The target is a putative pyridoxamine 5'-phosphate oxidase domain-containing protein from Ilumatobacter: MHMSIPVAIDALEAKTQEYDYAYLLTVNDDQTPKIVAVRPVWDGATITIDEGGRSARNSAARSTVTISYPPLDPTGYTLIIDGTASVDTAGEAVTISVAPTGAVLHRPAPAGFEAAADGCGHDCAPIDS

The starting design is a 77-residue minibinder: GLSDLSDKEMSKLEIIAIDASEQVKKKYGKEFFSGNEEDDKKSKKIFLKLADKAGLKFDDSNFEEVKEFSKEFLKEI

Computed backbone of the complex, before any changes:
């Protein structure tokens, strides 16, 4: 059973501080996925990533992107943030800025885990902002 | 020439081409460098403005090379 718990956009900055690093997922010209490890930084309401090359080209051409923060320990939740990217070339580094449009906490069911009869399972946890 | 651009500068050029194409379409409803003389003047102005903001300097001596690269690149994406 997979557990997905919505996260409010205004809670994301605090929530991301519980994580170490993330993956930026973008779409290549041939529609295949590209993923790179990144250390995003908040700038107001947007998440900024100093990442050039193919990820920046992808983000400029196809602005729907995902940022995935893996959990620090095996039983934790992945934080998955979908957003709209823009790319700034004015500075020394090429910067990708992502405006979040939605987010969830997600994890696979632990090995041997079986859902309770109510369909929730034992891992349903509320998300604080 | 274009072969003298660093990887970072080349990445910026690709992004500028995308951005300029979208701005021309949004502002004028026209294809980026359509071949029409007046449309192409508008495309060049937008392109050079974005390039200047990114620290990329192009002049009349190399602009045709940059323009042709940008048009071919946009066909690929």

The site on the target comprises a helix carrying A56, R57, A60 and A61, the strand residue V87, and loop residues D29, G52, G53, R62 and T89 through V94. The binder meets it mainly with helix 1. All structures and effects on binding described here are computed, not measured. Each design is compared with the working design, the best one so far.

## Design 1: E14Q

E14Q is predicted to impair binding. E14, in binder helix 1, forms a salt bridge with target R57. Glutamine has a similar shape but no charge, and the variant cannot be placed reliably, which suggests that the charge matters.

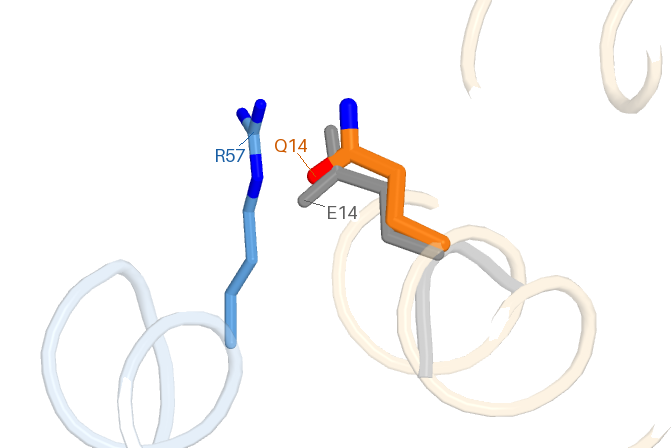
E14Q beside target R57, with the old side chain gray, the new one orange and target residues blue. These views use one predicted model apiece and draw its polar contacts as dashes; the text follows the consensus of the predictions, so the two can differ.

## Design 2: E14T and K53I

With E14T and K53I, the modelled interaction gets much weaker. Threonine cannot form the salt bridge to target R57, while K53, in binder helix 2, only grazes target A90. The lost bridge is the likelier cause, though there is no dependable model to inspect.

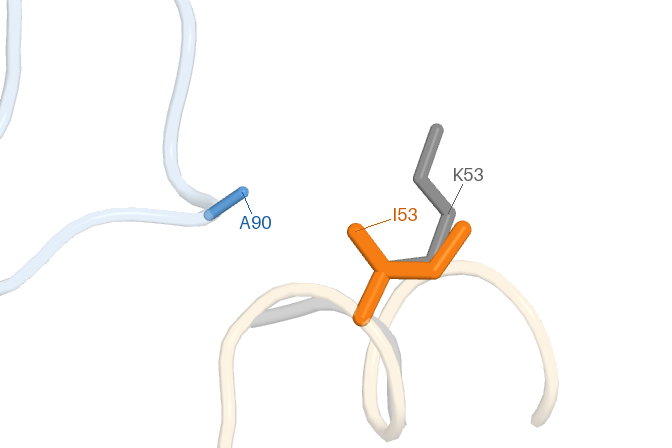
K53I near target A90, overlaid on the earlier pose.

## Design 3: S11N

S11N is expected to enhance affinity greatly. In binder helix 1, serine hydrogen-bonds to the backbone of target G53. The larger asparagine keeps that bond and also packs against the glycine, whose lack of a side chain probably allows a close approach. Elsewhere, the backbone of binder I77 gains a hydrogen bond to target R62. This becomes the working design.

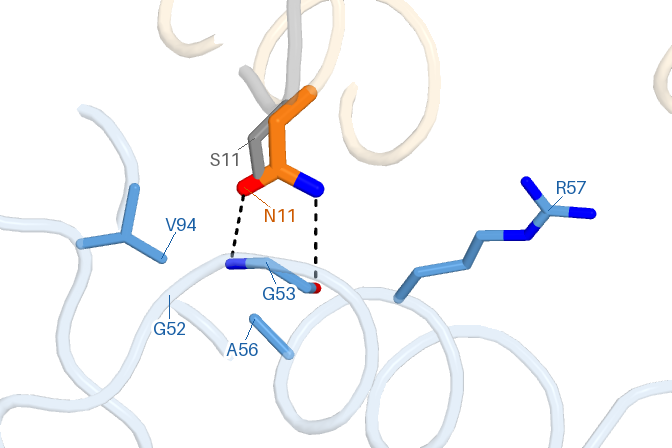
S11N among target G52, G53, A56, R57 and V94.

## Design 4: I18L and A54G

I18L with A54G gives a poorer predicted binder. In helix 1, leucine rests against target A60 and A61 as isoleucine does. In helix 2, glycine gives up alanine's packing against target T89 and may make the helix less stable. The bond from binder I77 to target R62 also disappears.

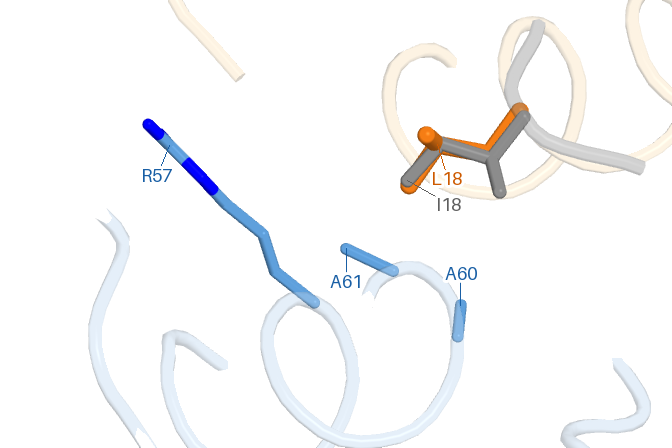
I18L beside target R57, A60 and A61.

## Design 5: E14K and I16A

Together, E14K and I16A are predicted to be strongly deleterious, and no reliable complex emerges. Lysine puts a positive charge where glutamate pairs with target R57, so repulsion is plausible. Binder I16, in helix 1, only brushes target T89, but shortening it may contribute.

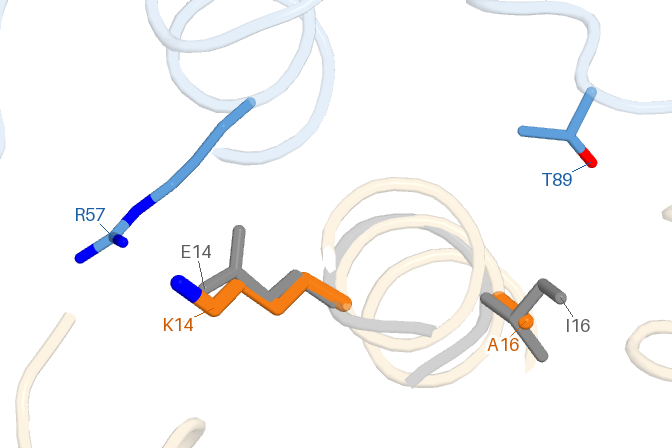
E14K and I16A with target R57 and T89, overlaid on the earlier pose.

## Design 6: N11Y

N11Y is expected to reduce affinity. Tyrosine lies against target G53, R54 and R57 but lacks asparagine's hydrogen bond to the G53 backbone. Binder I15 gains contact with target R57, while binder I77 loses its bond to target R62. Broader packing apparently does not repay the lost bonds.

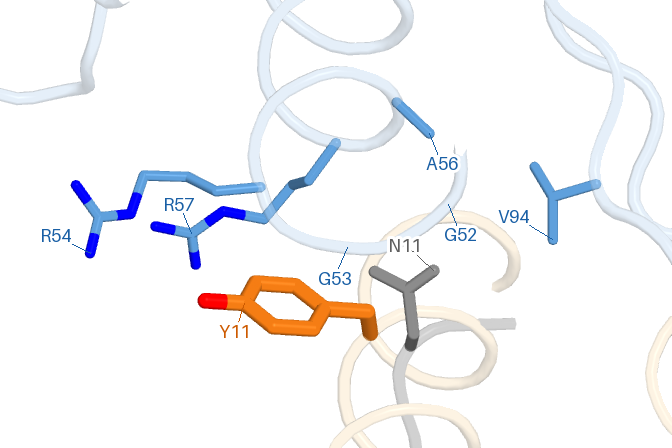
N11Y with target G53, R54, R57 and their neighbors.

## Design 7: K12Y and K53S

K12Y plus K53S is predicted to impair binding severely. K12, in binder helix 1, hydrogen-bonds to the backbone of target T89 and G91 and packs against T89 and V94. A rigid ring probably cannot do both jobs. The variant's placement is uncertain, and the effect of replacing binder K53, near target A90, cannot be separated.

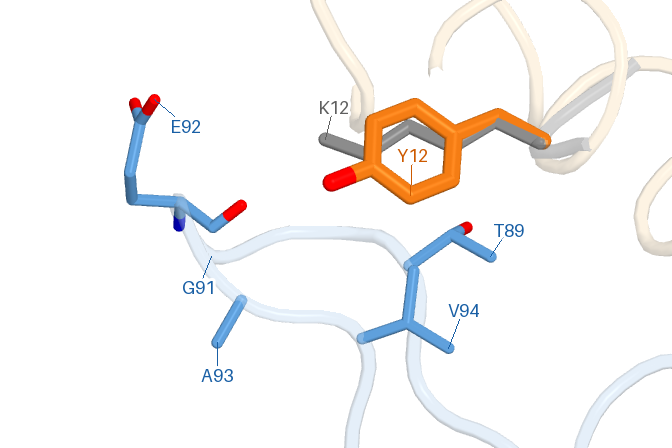
K12Y beside target T89, G91 and V94, overlaid on the earlier pose.

## Design 8: I15W

I15W makes a far poorer predicted binder. From helix 1, isoleucine nestles among target A56, A60, V87 and T89. Tryptophan is probably too bulky for this largely nonpolar patch, and no convincing binding mode appears.

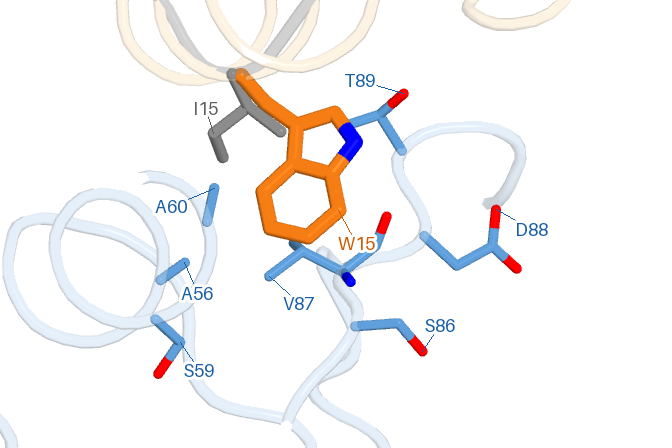
I15W among target A56, A60, V87 and T89, overlaid on the earlier pose.

## Design 9: E14N and K53I

The modelled interaction weakens sharply with E14N and K53I, leaving no trustworthy structure. Binder K53 has little contact with target A90 to lose, whereas the short, neutral asparagine cannot reproduce glutamate's salt bridge to target R57. This again points to position 14.

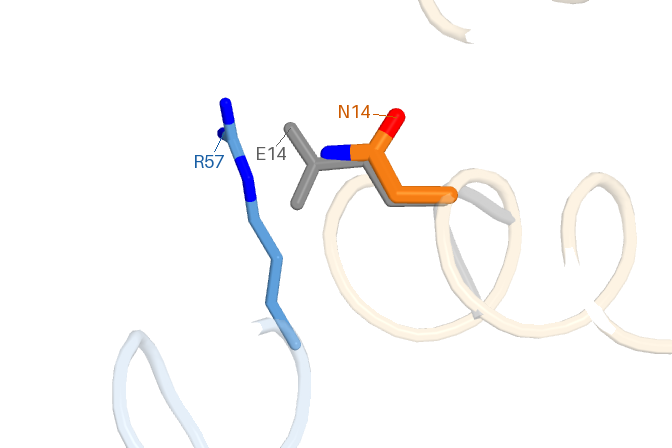
E14N beside target R57, overlaid on the earlier pose.

## Design 10: N11D and I16N

N11D and I16N are expected to reduce affinity substantially. Aspartate keeps the hydrogen bond to target G53 but not the packing, and its charge may be costly beside backbone carbonyls. Binder N16 loses isoleucine's light touch on target T89, and binder I77 no longer bonds to target R62. Either replacement could be responsible.

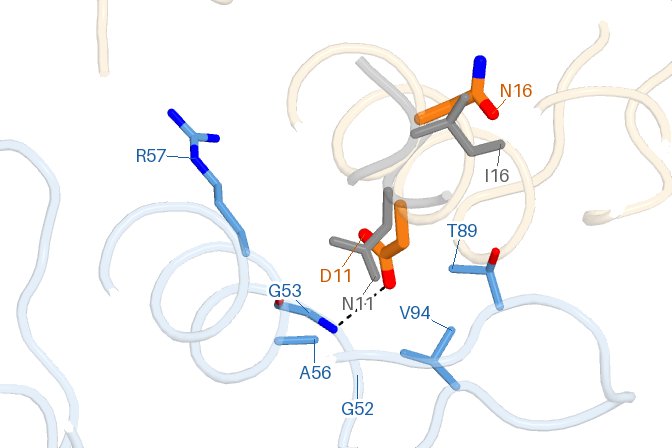
N11D and I16N with target G53, T89 and nearby residues.

## Design 11: F73N and E76Q

F73N and E76Q, both in binder helix 3, are predicted to improve binding. Where phenylalanine leans on target R57, asparagine hydrogen-bonds to it through both side chain and backbone. Binder Q76 only skims target D29 and R57, but removing a negative charge near D29 may help. Binder I77 also gains packing against target A61. Both replacements join N11 in the working design.

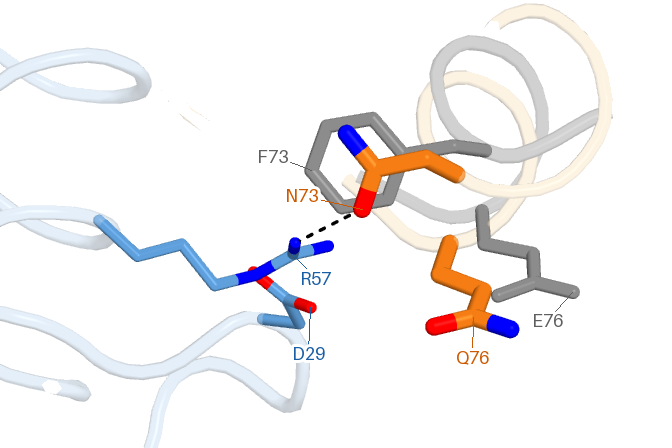
F73N and E76Q beside target D29 and R57.

## Design 12: D19V and A54Q

Combining D19V with A54Q is predicted to be highly deleterious. Position 19, in binder helix 1, stays in marginal contact with the target. Binder Q54 trades alanine's packing for hydrogen bonds to the backbone of target T89 and G91. Meanwhile, binder K12 loses its hold on T89, and binder K8 its bond to the backbone of target E92. Glutamine may displace the lysines from this loop, outweighing new helix 1 contacts with target G52 and R57.

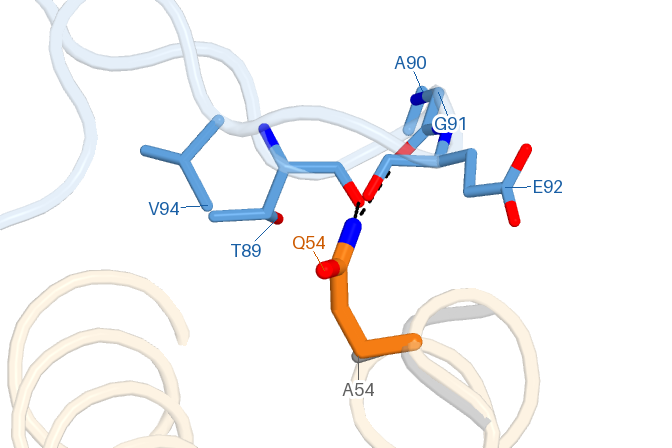
A54Q near target T89, G91 and E92, with the old binder overlaid on the new pose.

## Design 13: I15F

With I15F, the modelled interaction becomes far weaker and the binder's position is unresolved. Like tryptophan, phenylalanine seems too large for the space isoleucine fills between target A56, V87 and T89.

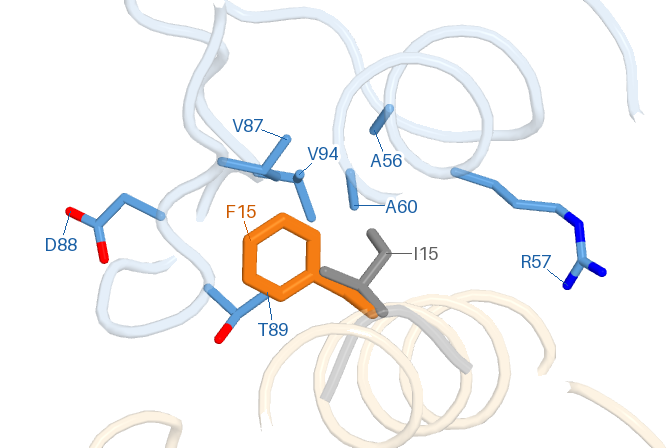
I15F among target A56, V87 and T89, overlaid on the earlier pose.

## Design 14: A54E and I77N

A54E with I77N yields a much poorer predicted binder, without a reliable pose. Binder A54 packs against target T89, and the binder's terminal I77 against target A61. Making both side chains polar plausibly spoils these contacts, though their separate costs are unknown.

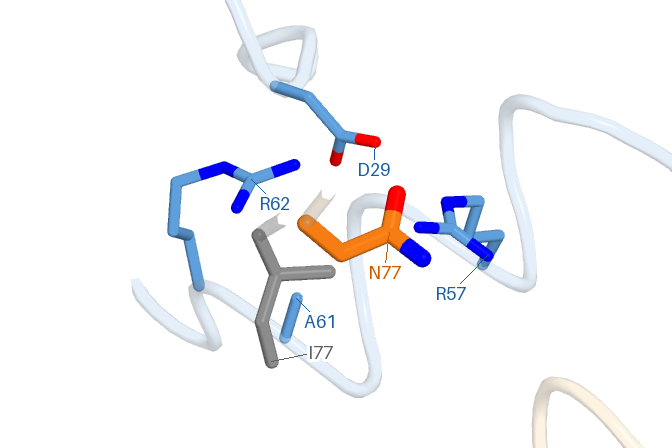
I77N near target D29, R57, A61 and R62, overlaid on the earlier pose.

## Design 15: K12Y and L56I

K12Y and L56I are expected to reduce affinity greatly, and the complex is poorly defined. Binder L56 sits in a loop with no consistent target contact. Suspicion therefore falls again on losing lysine's bonds to target T89 and G91, although K12Y is not tested alone.

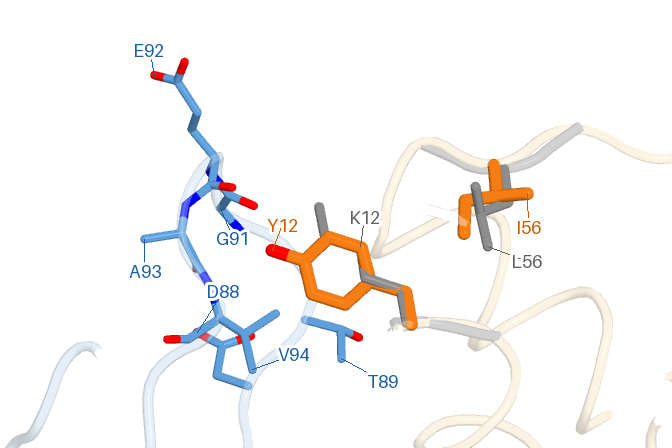
K12Y and L56I with target T89, G91 and V94, overlaid on the earlier pose.

## Design 16: K8R and N11Q

K8R and N11Q are predicted to impair binding. In helix 1, arginine keeps lysine's bond to the backbone of target E92 and adds packing and a salt bridge there. Glutamine, one carbon longer than asparagine, loses both the bond and the packing at target G53, which may outweigh that gain. Binder E14 also stops packing against target R57.

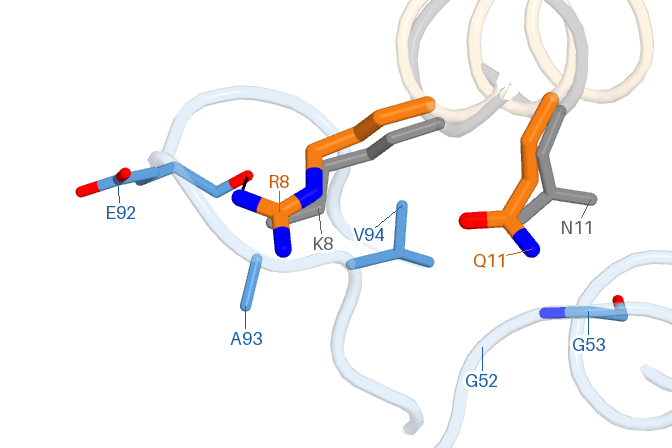
K8R and N11Q with target G52, G53, E92, A93 and V94.

## Design 17: I15W and Q76H

The modelled interaction is much weaker with I15W and Q76H. Tryptophan touches more of the target than isoleucine, adding G52, R57 and V94, and its backbone bonds to that of G52. However, the binder shifts: its N11 leaves target G53 for A93 and V94, and its K8 loses the bond to target E92. Binder H76 makes no lasting contact. The ring seems to fit only by dislodging other anchors.

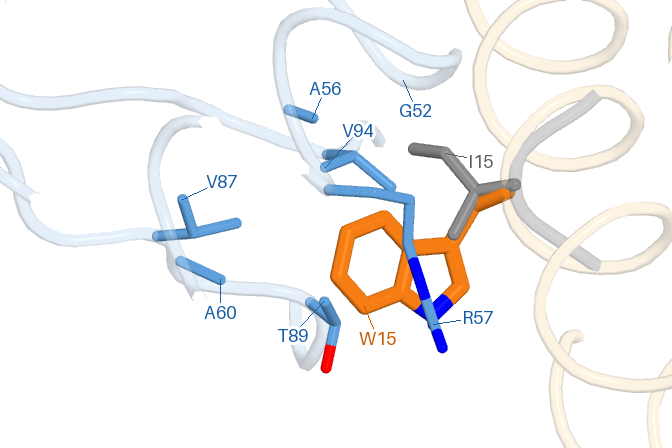
I15W among target G52, A56, R57, V87, T89 and V94, with the old binder overlaid on the new pose.

## Design 18: D19N and E22K

D19N and E22K, in binder helix 1, are predicted to be beneficial. D19 scarcely reaches the target and E22 has no stable contact, whereas N19 hydrogen-bonds to the backbone of target V87 and K22 to that of target A60. Unlike carboxylates, both new side chains can donate to backbone carbonyls, which may explain their joint gain. Binder I16 now packs against target T89, while binder E14 loses packing against target R57 but keeps the salt bridge. Both replacements are kept.

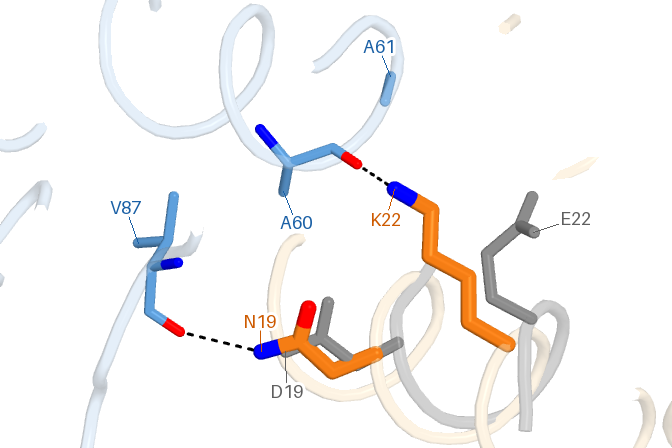
D19N and E22K beside target A60, A61 and V87.

## What the target wants

The best design carries S11N, D19N, E22K, F73N and E76Q, and is a far better predicted binder than the start: GLSDLSDKEMNKLEIIAINASKQVKKKYGKEFFSGNEEDDKKSKKIFLKLADKAGLKFDDSNFEEVKEFSKENLKQI

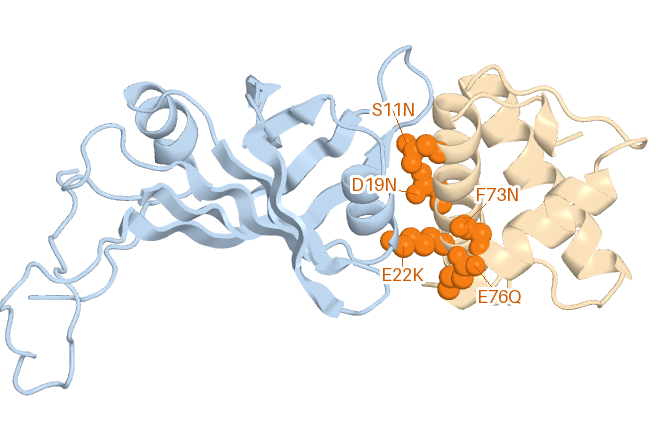
The final complex, with the target pale blue, the binder pale orange and side chains that differ from the start as orange spheres.

The predictions favor an interface carried by binder helix 1. Single replacements support asparagine at 11 against target G53, a negative charge at 14 facing target R57, and a compact aliphatic side chain at 15 among target A56, V87 and T89.

Paired replacements suggest that the target's exposed backbone suits hydrogen-bond donors: lysine at binder positions 12 and 22, and asparagine at 19. They also favor asparagine at 73 to engage target R57, alongside neutral glutamine at 76. The best design retains K8 against target E92, and its own I18, A54 and I77 for nonpolar packing.

The predictions disfavor aromatic rings at binder positions 11, 15 and probably 12, loss of the charge at 14 and, less certainly, glycine or long polar side chains at 54. Extra contacts are not expected to help when they displace existing anchors.